Designing a nanobody against a LysM domain

A tryptophan sits on a helix of our target, offering its broad indole ring to anything that approaches. The target is a LysM domain-containing protein from Gammaproteobacteria, and the binder is a nanobody of 116 residues. Every structure and binding outcome here is computed, and none has been measured.

The target sequence: MQNSNTSQQKISHIVKSGDTLWDIARKYKISTKQLAKWNGMAPGDMLHPGKTLVVWQESGVTSGVTKKLTYTVRNGDSLSLIASKFNVKVSDIGKWNSLNTKRYLQPGQKLKLYVDVTRLNASS

The starting nanobody: QVQLVESGGGLVRTGGSLRLSCAASGSSSDYSDTKWYRQAPGLQREWIATILFNGRTSYASSVEGRFTGSRENEETVYLYLNNLEPEDTAVYYCEVGIERNFRKYWGQGTQVTVSS

Co-folded model of the target and the binder:
Amino acid sequence: MQNSNTSQQKISHIVKSGDTLWDIARKYKISTKQLAKWNGMAPGDMLHPGKTLVVWQESGVTSGVTKKLTYTVRNGDSLSLIASKFNVKVSDIGKWNSLNTKRYLQPGQKLKLYVDVTRLNASS
Amino acid sequence: QVQLVESGGGLVRTGGSLRLSCAASGSSSDYSDTKWYRQAPGLQREWIATILFNGRTSYASSVEGRFTGSRENEETVYLYLNNLEPEDTAVYYCEVGIERNFRKYWGQGTQVTVSS
């Protein structure tokens, strides 16, 4: 397992005429206080056009959390059925398992799936 | 629901003055900064002024020195238009955001007409 210690992305945002800290905070869905703090400012400070602000954004905010699952093929399964069930691409299942996507699946066969659990809503 | 009402527009001669007001109504809202825009017929909406929650102001270069914004309270701001010119003829809009939910609101606008 590679140790990724980067959970945030640094974004450089260039201020446009008329922008306030609130406008930019709104764009990135962060608090005005947090944005000001990252940039050594107070929330009521004026922004000058052309200033560059640092925005820190969680890398997983929109991408979700990927987990490895082992799925056992059942009678009547197909790659497209499994892909739909876990909200992944058929081509990705093939890549993860070194499969030719035109081959038949065997019941009992184990497949590696890398699934975004935030998109599954864990309702099983 | 937030409602914004702009008022104070009218017909004025070149060199004249008007006071516009922007009144926001809606219970228990954290209003963010107030902005003024204007739109002349056939043109794109133009930002002209910002009044921060703490009363600090900034202006577009086209109106700086002639227009002055002030904040009365969280719900009400004024924009004083001085030394008006025919090019200032437009519908003036205010825009207010809500800090907690990121919603923006604007009113129907107030007409300013400057006769040459």
């Amino acid at each position: 397992m590679q140790n990724s210690n980067t959970s945030q992305q640094k974004i450089s945002h260039i201020v446009k005429s008329g922008d306030t800290l609130w406008d930019i905070a709104r764009k990135y869905k962060i608090s005005t206080k947090q944005l000001a703090k990252w940039n050594g400012m107070a929330p009521g400070d004026m922004l000058h056009p052309g200033k560059t602000l640092v925005v820190w954004q969680e890398s997983g905010v929109t991408s979700g959390v990927t987990k490895k699952l082992t799925y056992t093929v059942r009678n009547g399964d197909s790659l497209s059925l499994i892909a739909s069930k876990f909200n992944v691409k058929v081509s990705d299942i093939g890549k993860w398992n070194s499969l030719n996507t035109k081959r038949y699946l065997q019941p009992g066969q184990k497949l590696k799936l890398y699934v975004d659990v935030t998109r599954l809503n864990a309702s099983s | 629901q937030v409602q914004l009402v702009e008022s104070g527009g009218g017909l004025v001669r070149t060199g004249g003055s008007l006071r516009l007001s922007c009144a926001a109504s809606g219970s228990s809202s954290d209003y963010s900064d107030t902005k003024w825009y204007r739109q002349a017929p056939g043109l794109q909406r133009e930002w002209i002024a910002t009044i921060l929650f703490n009363g600090r102001t900034s202006y577009a270069s086209s109106v700086e020195g002639r227009f002055t914004g002030s904040r009365e309270n969280e719900e009400t701001v004024y924009l004083y238009l001085n030394n008006l010119e025919p090019e200032d003829t437009a519908v003036y809009y205010c825009e207010v955001g809500i800090e907690r939910n990121f919603r923006k609101y604007w009113g129907q606008g107030t007409q300013v007409t400057v006769s040459s």

Numbering runs sequentially along each chain, with no antibody scheme. Our tryptophan is the target's Trp22, which shares its helix with Asp23, Ala25 and Arg26. Thr20 lies just before it, Thr32 is on a neighbouring helix, and a loop from Pro43 to Met46 completes the site. The nanobody starts with its CDR1 loop at Thr20 and Trp22, CDR2 against Pro43 to Met46, and CDR3 along the helices.

Is this binder improved by Ser32→Tyr/Asp33→Leu? Both positions are in CDR1, where the serine rests against the target's Trp22 and the aspartate hydrogen-bonds to Thr20. It appears so: predicted binding is far better, and the pair is carried forward as the running best. The tyrosine lies against the target's Trp22 and Thr32 and hydrogen-bonds to the backbone of Pro43, while the leucine gives up the bond to Thr20 but touches both Thr20 and Trp22. CDR3 adjusts too, with the backbone of Ile98 replacing Glu99 as a hydrogen-bond partner for that tryptophan. Better burial of the indole is a plausible reason, though neither mutation can be credited alone.

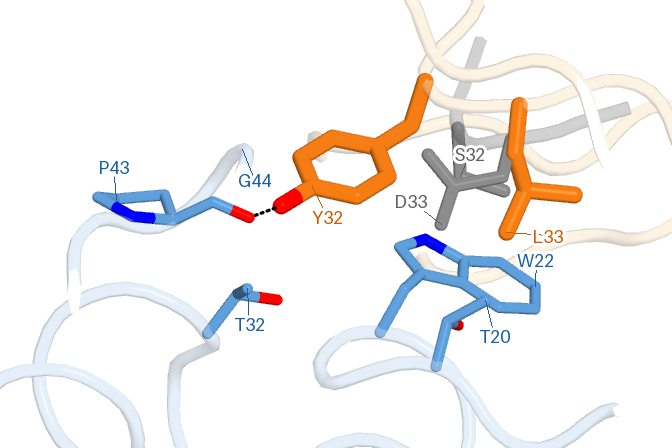
Ser32→Tyr/Asp33→Leu near the target's Thr20, Trp22, Thr32 and Pro43, with old side chains in gray, new ones in orange and target residues in blue. Here and below, any dashes link polar atoms that lie close in one sampled model; the description keeps to bonds found in a majority of the models.

Should we prioritize Asn54→Tyr/Lys104→Ser when choosing which binders to make? Asn54 in CDR2 hydrogen-bonds to the backbone of the target's Gly44, and Lys104 in CDR3 lies against its Trp22 and Arg26. No, predicted binding falls, so the pair is set aside. The tyrosine finds no lasting partner, the serine only grazes the lysine's old neighbours, and the binder's Phe53 loses touch with Gly44. Contacts are given up in separate parts of the site, and either loss could account for the result.

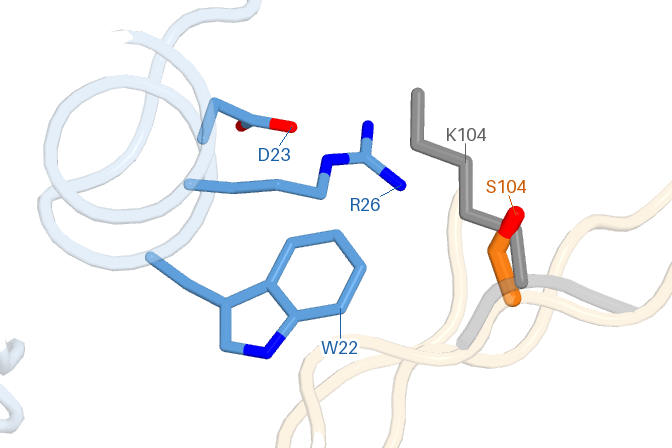
Lys104→Ser beside the target's Trp22, Asp23 and Arg26.

Should Asn101→Glu be avoided? This CDR3 asparagine has no consistent contact with the target. Yes, modelled binding drops, and the asparagine stays. The glutamate merely brushes the target's Trp22, while the binder's adjacent Phe102 comes away from Trp22 and Ala25. A residue that touches nothing may still matter, perhaps by shaping the loop that presents its neighbour.

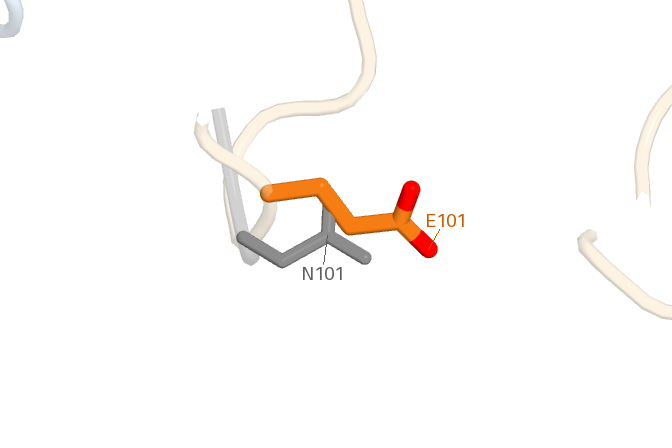
Asn101→Glu on the binder, with no target residue near enough to be drawn.

Does Tyr32→Lys/Phe102→Met hurt binding? The tyrosine spans the target's Trp22, Thr32 and Pro43, while Phe102 in CDR3 covers Trp22, Ala25 and Arg26 and hydrogen-bonds to that arginine through its own backbone. Yes, it is predicted to hurt, and the running best stands. Methionine preserves the phenylalanine's contacts, but the lysine settles on nothing, and the binder's Leu33 leaves Thr20. Suspicion falls on position 32, although a double mutation cannot prove it.

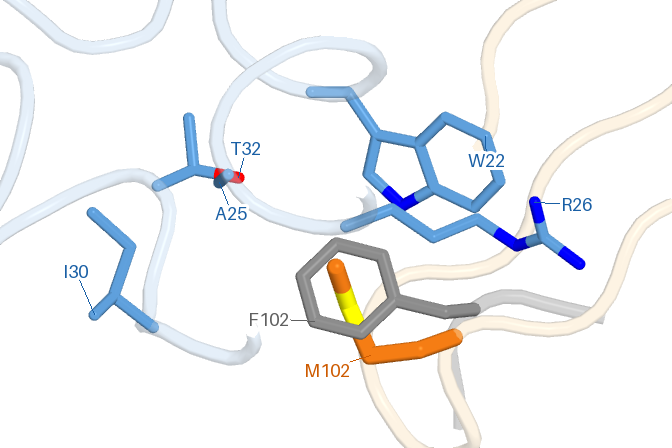
Phe102→Met among the target's Trp22, Ala25, Arg26 and Thr32.

Briefly, what does Phe102→Glu do to binding? The ring being replaced is the one against the target's Trp22, Ala25 and Arg26. The mutation impairs computed binding and is dropped. Glutamate keeps the backbone hydrogen bond and the contact with Arg26, but lets go of Trp22 and Ala25. An acid beside an arginine sounds attractive, yet a carboxylate is probably poor cover for this nonpolar patch.

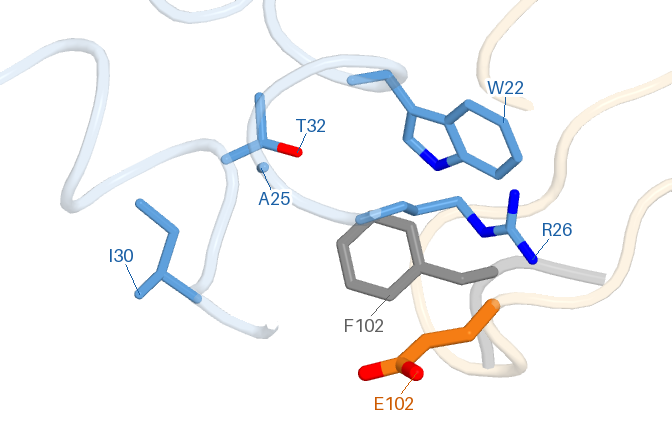
Phe102→Glu with the target's Trp22, Ala25, Arg26 and Thr32.

Is the binder improved by Tyr32→Ile/Ile98→Val? The tyrosine touches the target's Trp22 and Thr32 and bonds to Pro43, and Ile98 in CDR3 offers its backbone to Trp22. It appears not; predicted binding worsens, and neither mutation is kept. Valine maintains the backbone hydrogen bond, whereas isoleucine at 32 makes no stable contact. A salt bridge from the binder's Lys104 to the target's Asp23 does not make up the difference. Being hydrophobic may be insufficient at 32 without the reach and flat face of a ring.

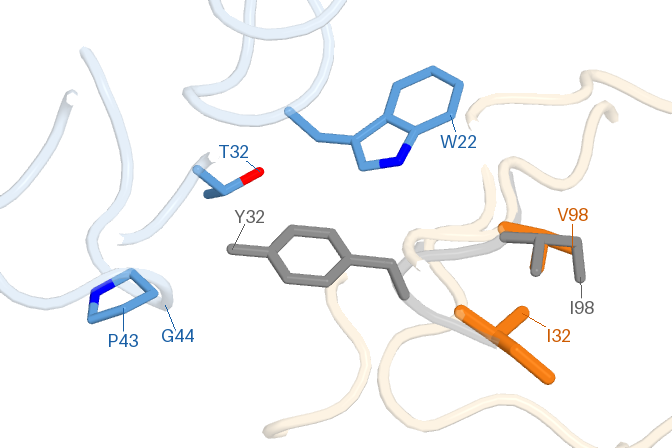
Tyr32→Ile/Ile98→Val near the target's Trp22, Thr32, Pro43 and Gly44.

Should we put Ile98→Ser/Phe102→Met ahead of the running best? Ile98 bonds to the target's Trp22 through its backbone, and Phe102 sits over Trp22, Ala25 and Arg26. There is no particular reason to; expected binding is about the same, so we keep what we have. All those contacts survive. Serine has the same backbone to offer, and methionine seems long and nonpolar enough to stand in for the ring. That strengthens the case against lysine at 32 in the earlier pair.

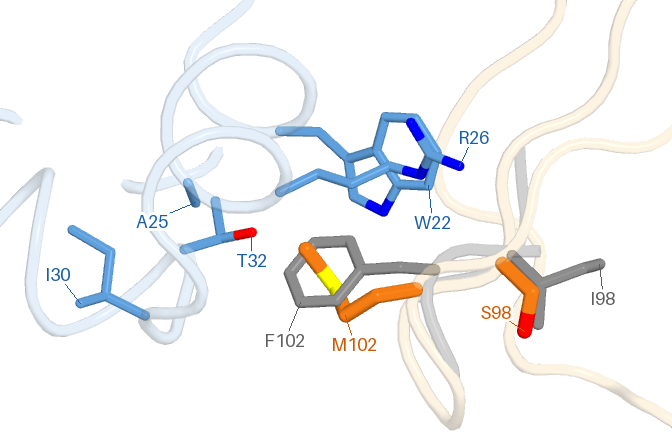
Ile98→Ser/Phe102→Met with the target's Trp22, Ala25, Arg26 and Thr32.

Should Lys104→Trp be avoided? The lysine leans on the target's Trp22 and Arg26, bringing its positive charge close to the arginine's. Yes, predicted binding drops sharply, and the mutation is discarded. The nanobody can no longer be placed reliably on the target, so there are no new contacts to interpret. A bulky ring may not fit here, or the charge may be missed near the target's Asp23, but both are conjecture.

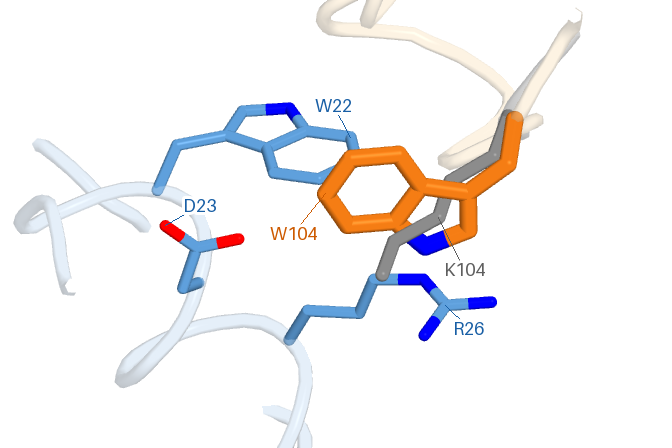
Lys104→Trp laid onto the earlier design's pose, beside the target's Trp22, Asp23 and Arg26.

Does Ile98→Gln hurt binding? The isoleucine's contact is its backbone hydrogen bond to the target's Trp22. No, modelled binding is essentially unchanged, and isoleucine remains in the running best. Glutamine makes the same bond, as valine and serine did, which suggests that the main chain does the work at this position.

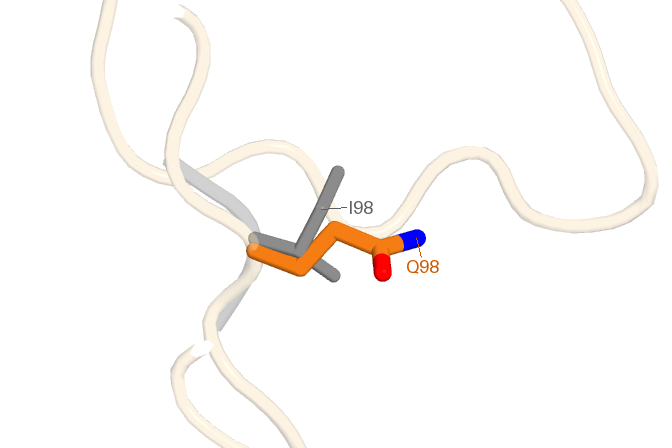
Ile98→Gln on the binder, with no target residue within drawing distance.

And what of Lys104→Arg? We are again replacing the lysine that lies against the target's Trp22 and Arg26. It improves predicted binding and joins the running best. Arginine touches the same residues and still sits near a like charge, so the contacts do not explain the gain. Its flat guanidinium group may simply lie better against an indole while keeping a positive charge near the target's Asp23.

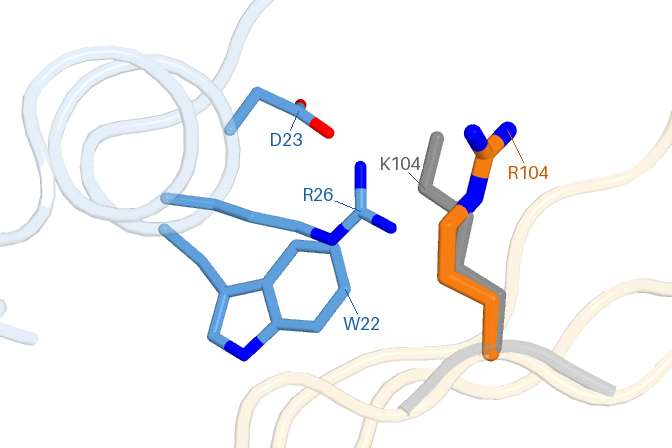
Lys104→Arg beside the target's Trp22, Asp23 and Arg26.

With that arginine in place, is the binder improved by Phe102→Glu? The phenylalanine still covers the target's Trp22, Ala25 and Arg26. It appears not; computed binding is far worse, and the ring stays. This time glutamate loses even the backbone hydrogen bond and is left only touching Arg26. In both backgrounds it uncovers Trp22 and Ala25, which is probably part of the cost.

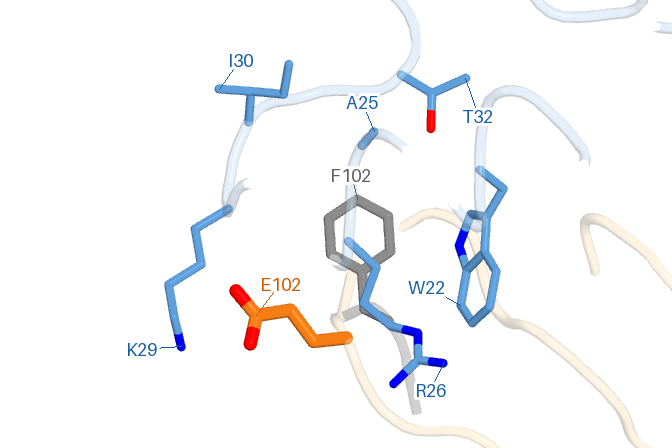
Phe102→Glu among the target's Trp22, Ala25, Arg26 and Lys29.

Does Thr50→Met/Glu99→Met deserve priority? Thr50 in CDR2 skims the target's Gly18, Thr20 and Met46, and Glu99 in CDR3 only just reaches Trp22. No, predicted binding falls steeply, and we leave the pair behind. No dependable arrangement of the complex emerges, so the cause cannot be assigned. Crowding at 50 and the loss of a polar group at 99 are both possible. Light contact does not guarantee that a position is free to change.

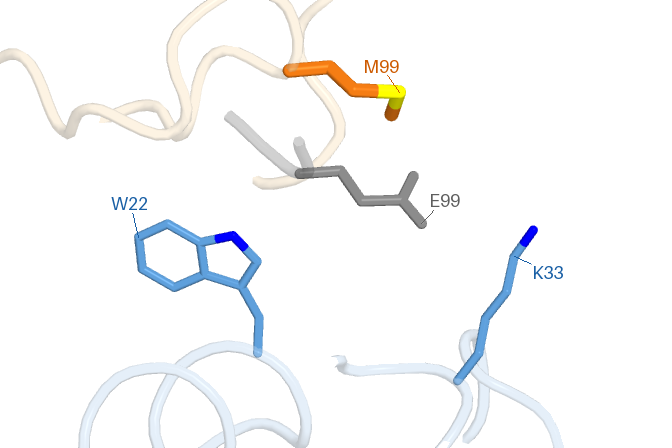
Glu99→Met laid onto the earlier design's pose, near the target's Trp22 and Lys33.

Should we avoid Phe102→Lys? Once more the mutation removes the ring from the target's Trp22, Ala25 and Arg26. Not necessarily; it is neutral in the prediction, though it is not carried forward. Lysine retains those contacts and the backbone bond, and both it and the binder's Glu99 gain hydrogen bonds to the target's Thr32. Its long hydrocarbon stem probably provides the cover that the shorter glutamate cannot.

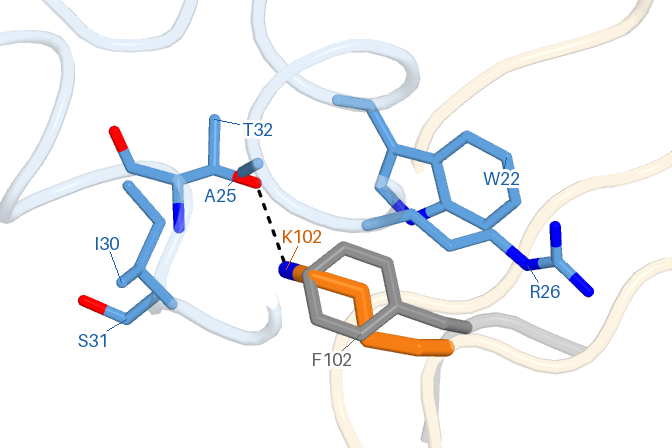
Phe102→Lys with the target's Trp22, Ala25, Arg26 and Thr32.

Does Tyr32→Phe hurt binding? The tyrosine rests on the target's Trp22 and Thr32 and hydrogen-bonds to the backbone of Pro43. No, expected binding is essentially the same, and the running best keeps its tyrosine. Phenylalanine loses the hydrogen bond but touches all of those residues. Set beside the rounds with lysine and isoleucine, this suggests that the ring matters more than the hydroxyl.

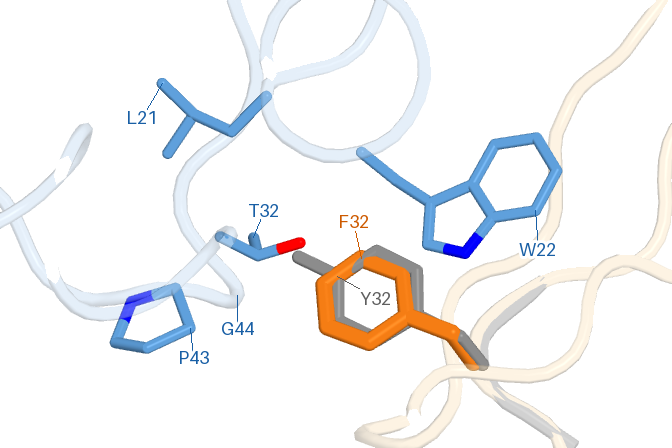
Tyr32→Phe near the target's Trp22, Thr32, Pro43 and Gly44.

In short, how does Leu33→His affect binding? This CDR1 leucine nestles against the target's Thr20 and Trp22. The mutation improves predicted binding and enters the running best. Histidine keeps both neighbours and adds a hydrogen bond to Thr20, apparently combining what aspartate and leucine each offered. Around it, the binder's Tyr32 and Leu52 close in on Thr20 and Phe53 reaches Pro43, though some packing against the target's Gly44, Met46 and Arg26 is lost.

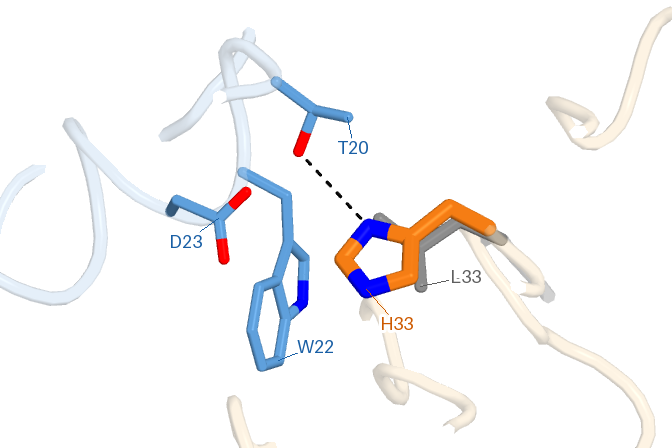
Leu33→His beside the target's Thr20, Trp22 and Asp23.

Is the binder improved by Leu52→Gln/Arg56→Ile? In CDR2, the leucine lies against the target's Thr20 and Met46, and the arginine forms a salt bridge with Asp45. It appears not; modelled binding worsens greatly, and the pair is rejected. Glutamine stays on Thr20 and bonds to the backbone of Gly44 but leaves Met46. Isoleucine picks up Met46 at the price of the salt bridge, and the binder's Phe53 and Ser58 lose Pro43 and Met46 respectively. The missing charge pair, the disturbed packing, or both may be responsible.

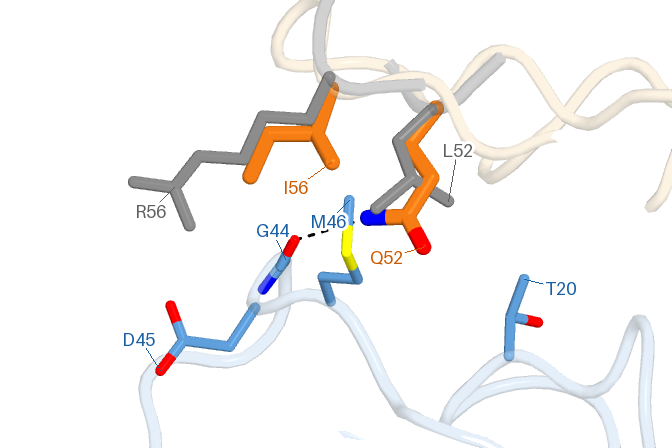
Leu52→Gln/Arg56→Ile with the target's Thr20, Gly44, Asp45 and Met46.

Should we prioritize Phe102→Tyr? The phenylalanine now touches the target's Thr32 as well as Trp22, Ala25 and Arg26. There is no particular reason to; predicted binding is about level, and phenylalanine stays. Tyrosine adds a hydrogen bond to the backbone of Thr32 but loses Ala25, while the binder's Leu52 slips off Thr20. The gains and losses may simply cancel.

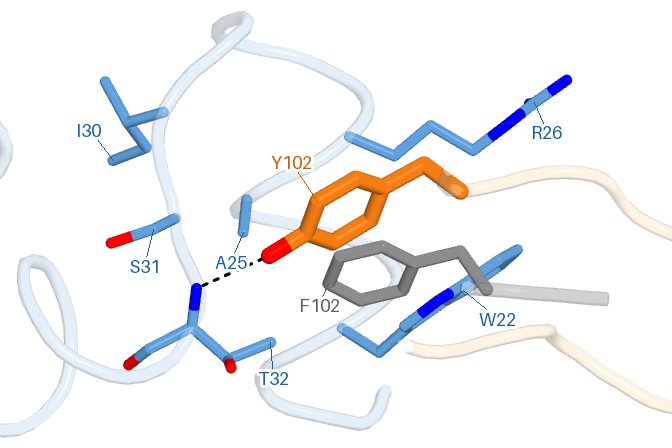
Phe102→Tyr among the target's Trp22, Ala25, Arg26 and Thr32.

The best design overall carries Ser32→Tyr/Asp33→His/Lys104→Arg. It is predicted to bind far better than the starting nanobody, and its interface is modelled with confidence.

Its sequence: QVQLVESGGGLVRTGGSLRLSCAASGSSSDYYHTKWYRQAPGLQREWIATILFNGRTSYASSVEGRFTGSRENEETVYLYLNNLEPEDTAVYYCEVGIERNFRRYWGQGTQVTVSS

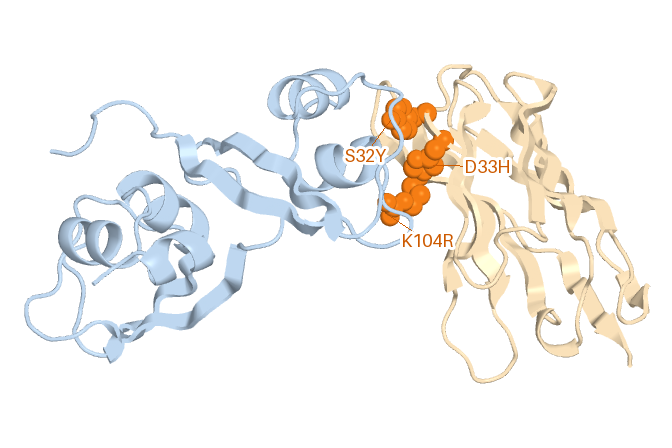
The whole final complex, with the target in pale blue, the binder in pale orange and the side chains that differ from the start as orange spheres.

So what does this target want from a binder? The predictions favor surrounding its Trp22 from both CDR1 and CDR3. In CDR1 they favor an aromatic ring at 32, either tyrosine or phenylalanine, and a histidine at 33 that can pack while hydrogen-bonding to the target's Thr20. In CDR3 they favor arginine at 104, which in the final model lies against Trp22 and forms a salt bridge with Asp23. Position 102 calls for a side chain able to cover both Trp22 and Arg26, whether aromatic or long and flexible, while 98 contributes its backbone and tolerates varied side chains.

Away from the tryptophan, the favored design keeps the binder's Leu52 against the target's Thr20 and Met46, Asn54 bonded to Gly44, and Arg56 paired with Asp45, although these were changed only in double mutations. The binder's Lys35, Trp47, Phe53 and Ser58 also line the interface but were never varied. The predictions argue against glutamate at 101 or 102 and tryptophan at 104. Less certainly, since the evidence comes from paired mutations, they also discourage giving up the ring at 32, shortening 104 to serine, and placing methionines at 50 and 99.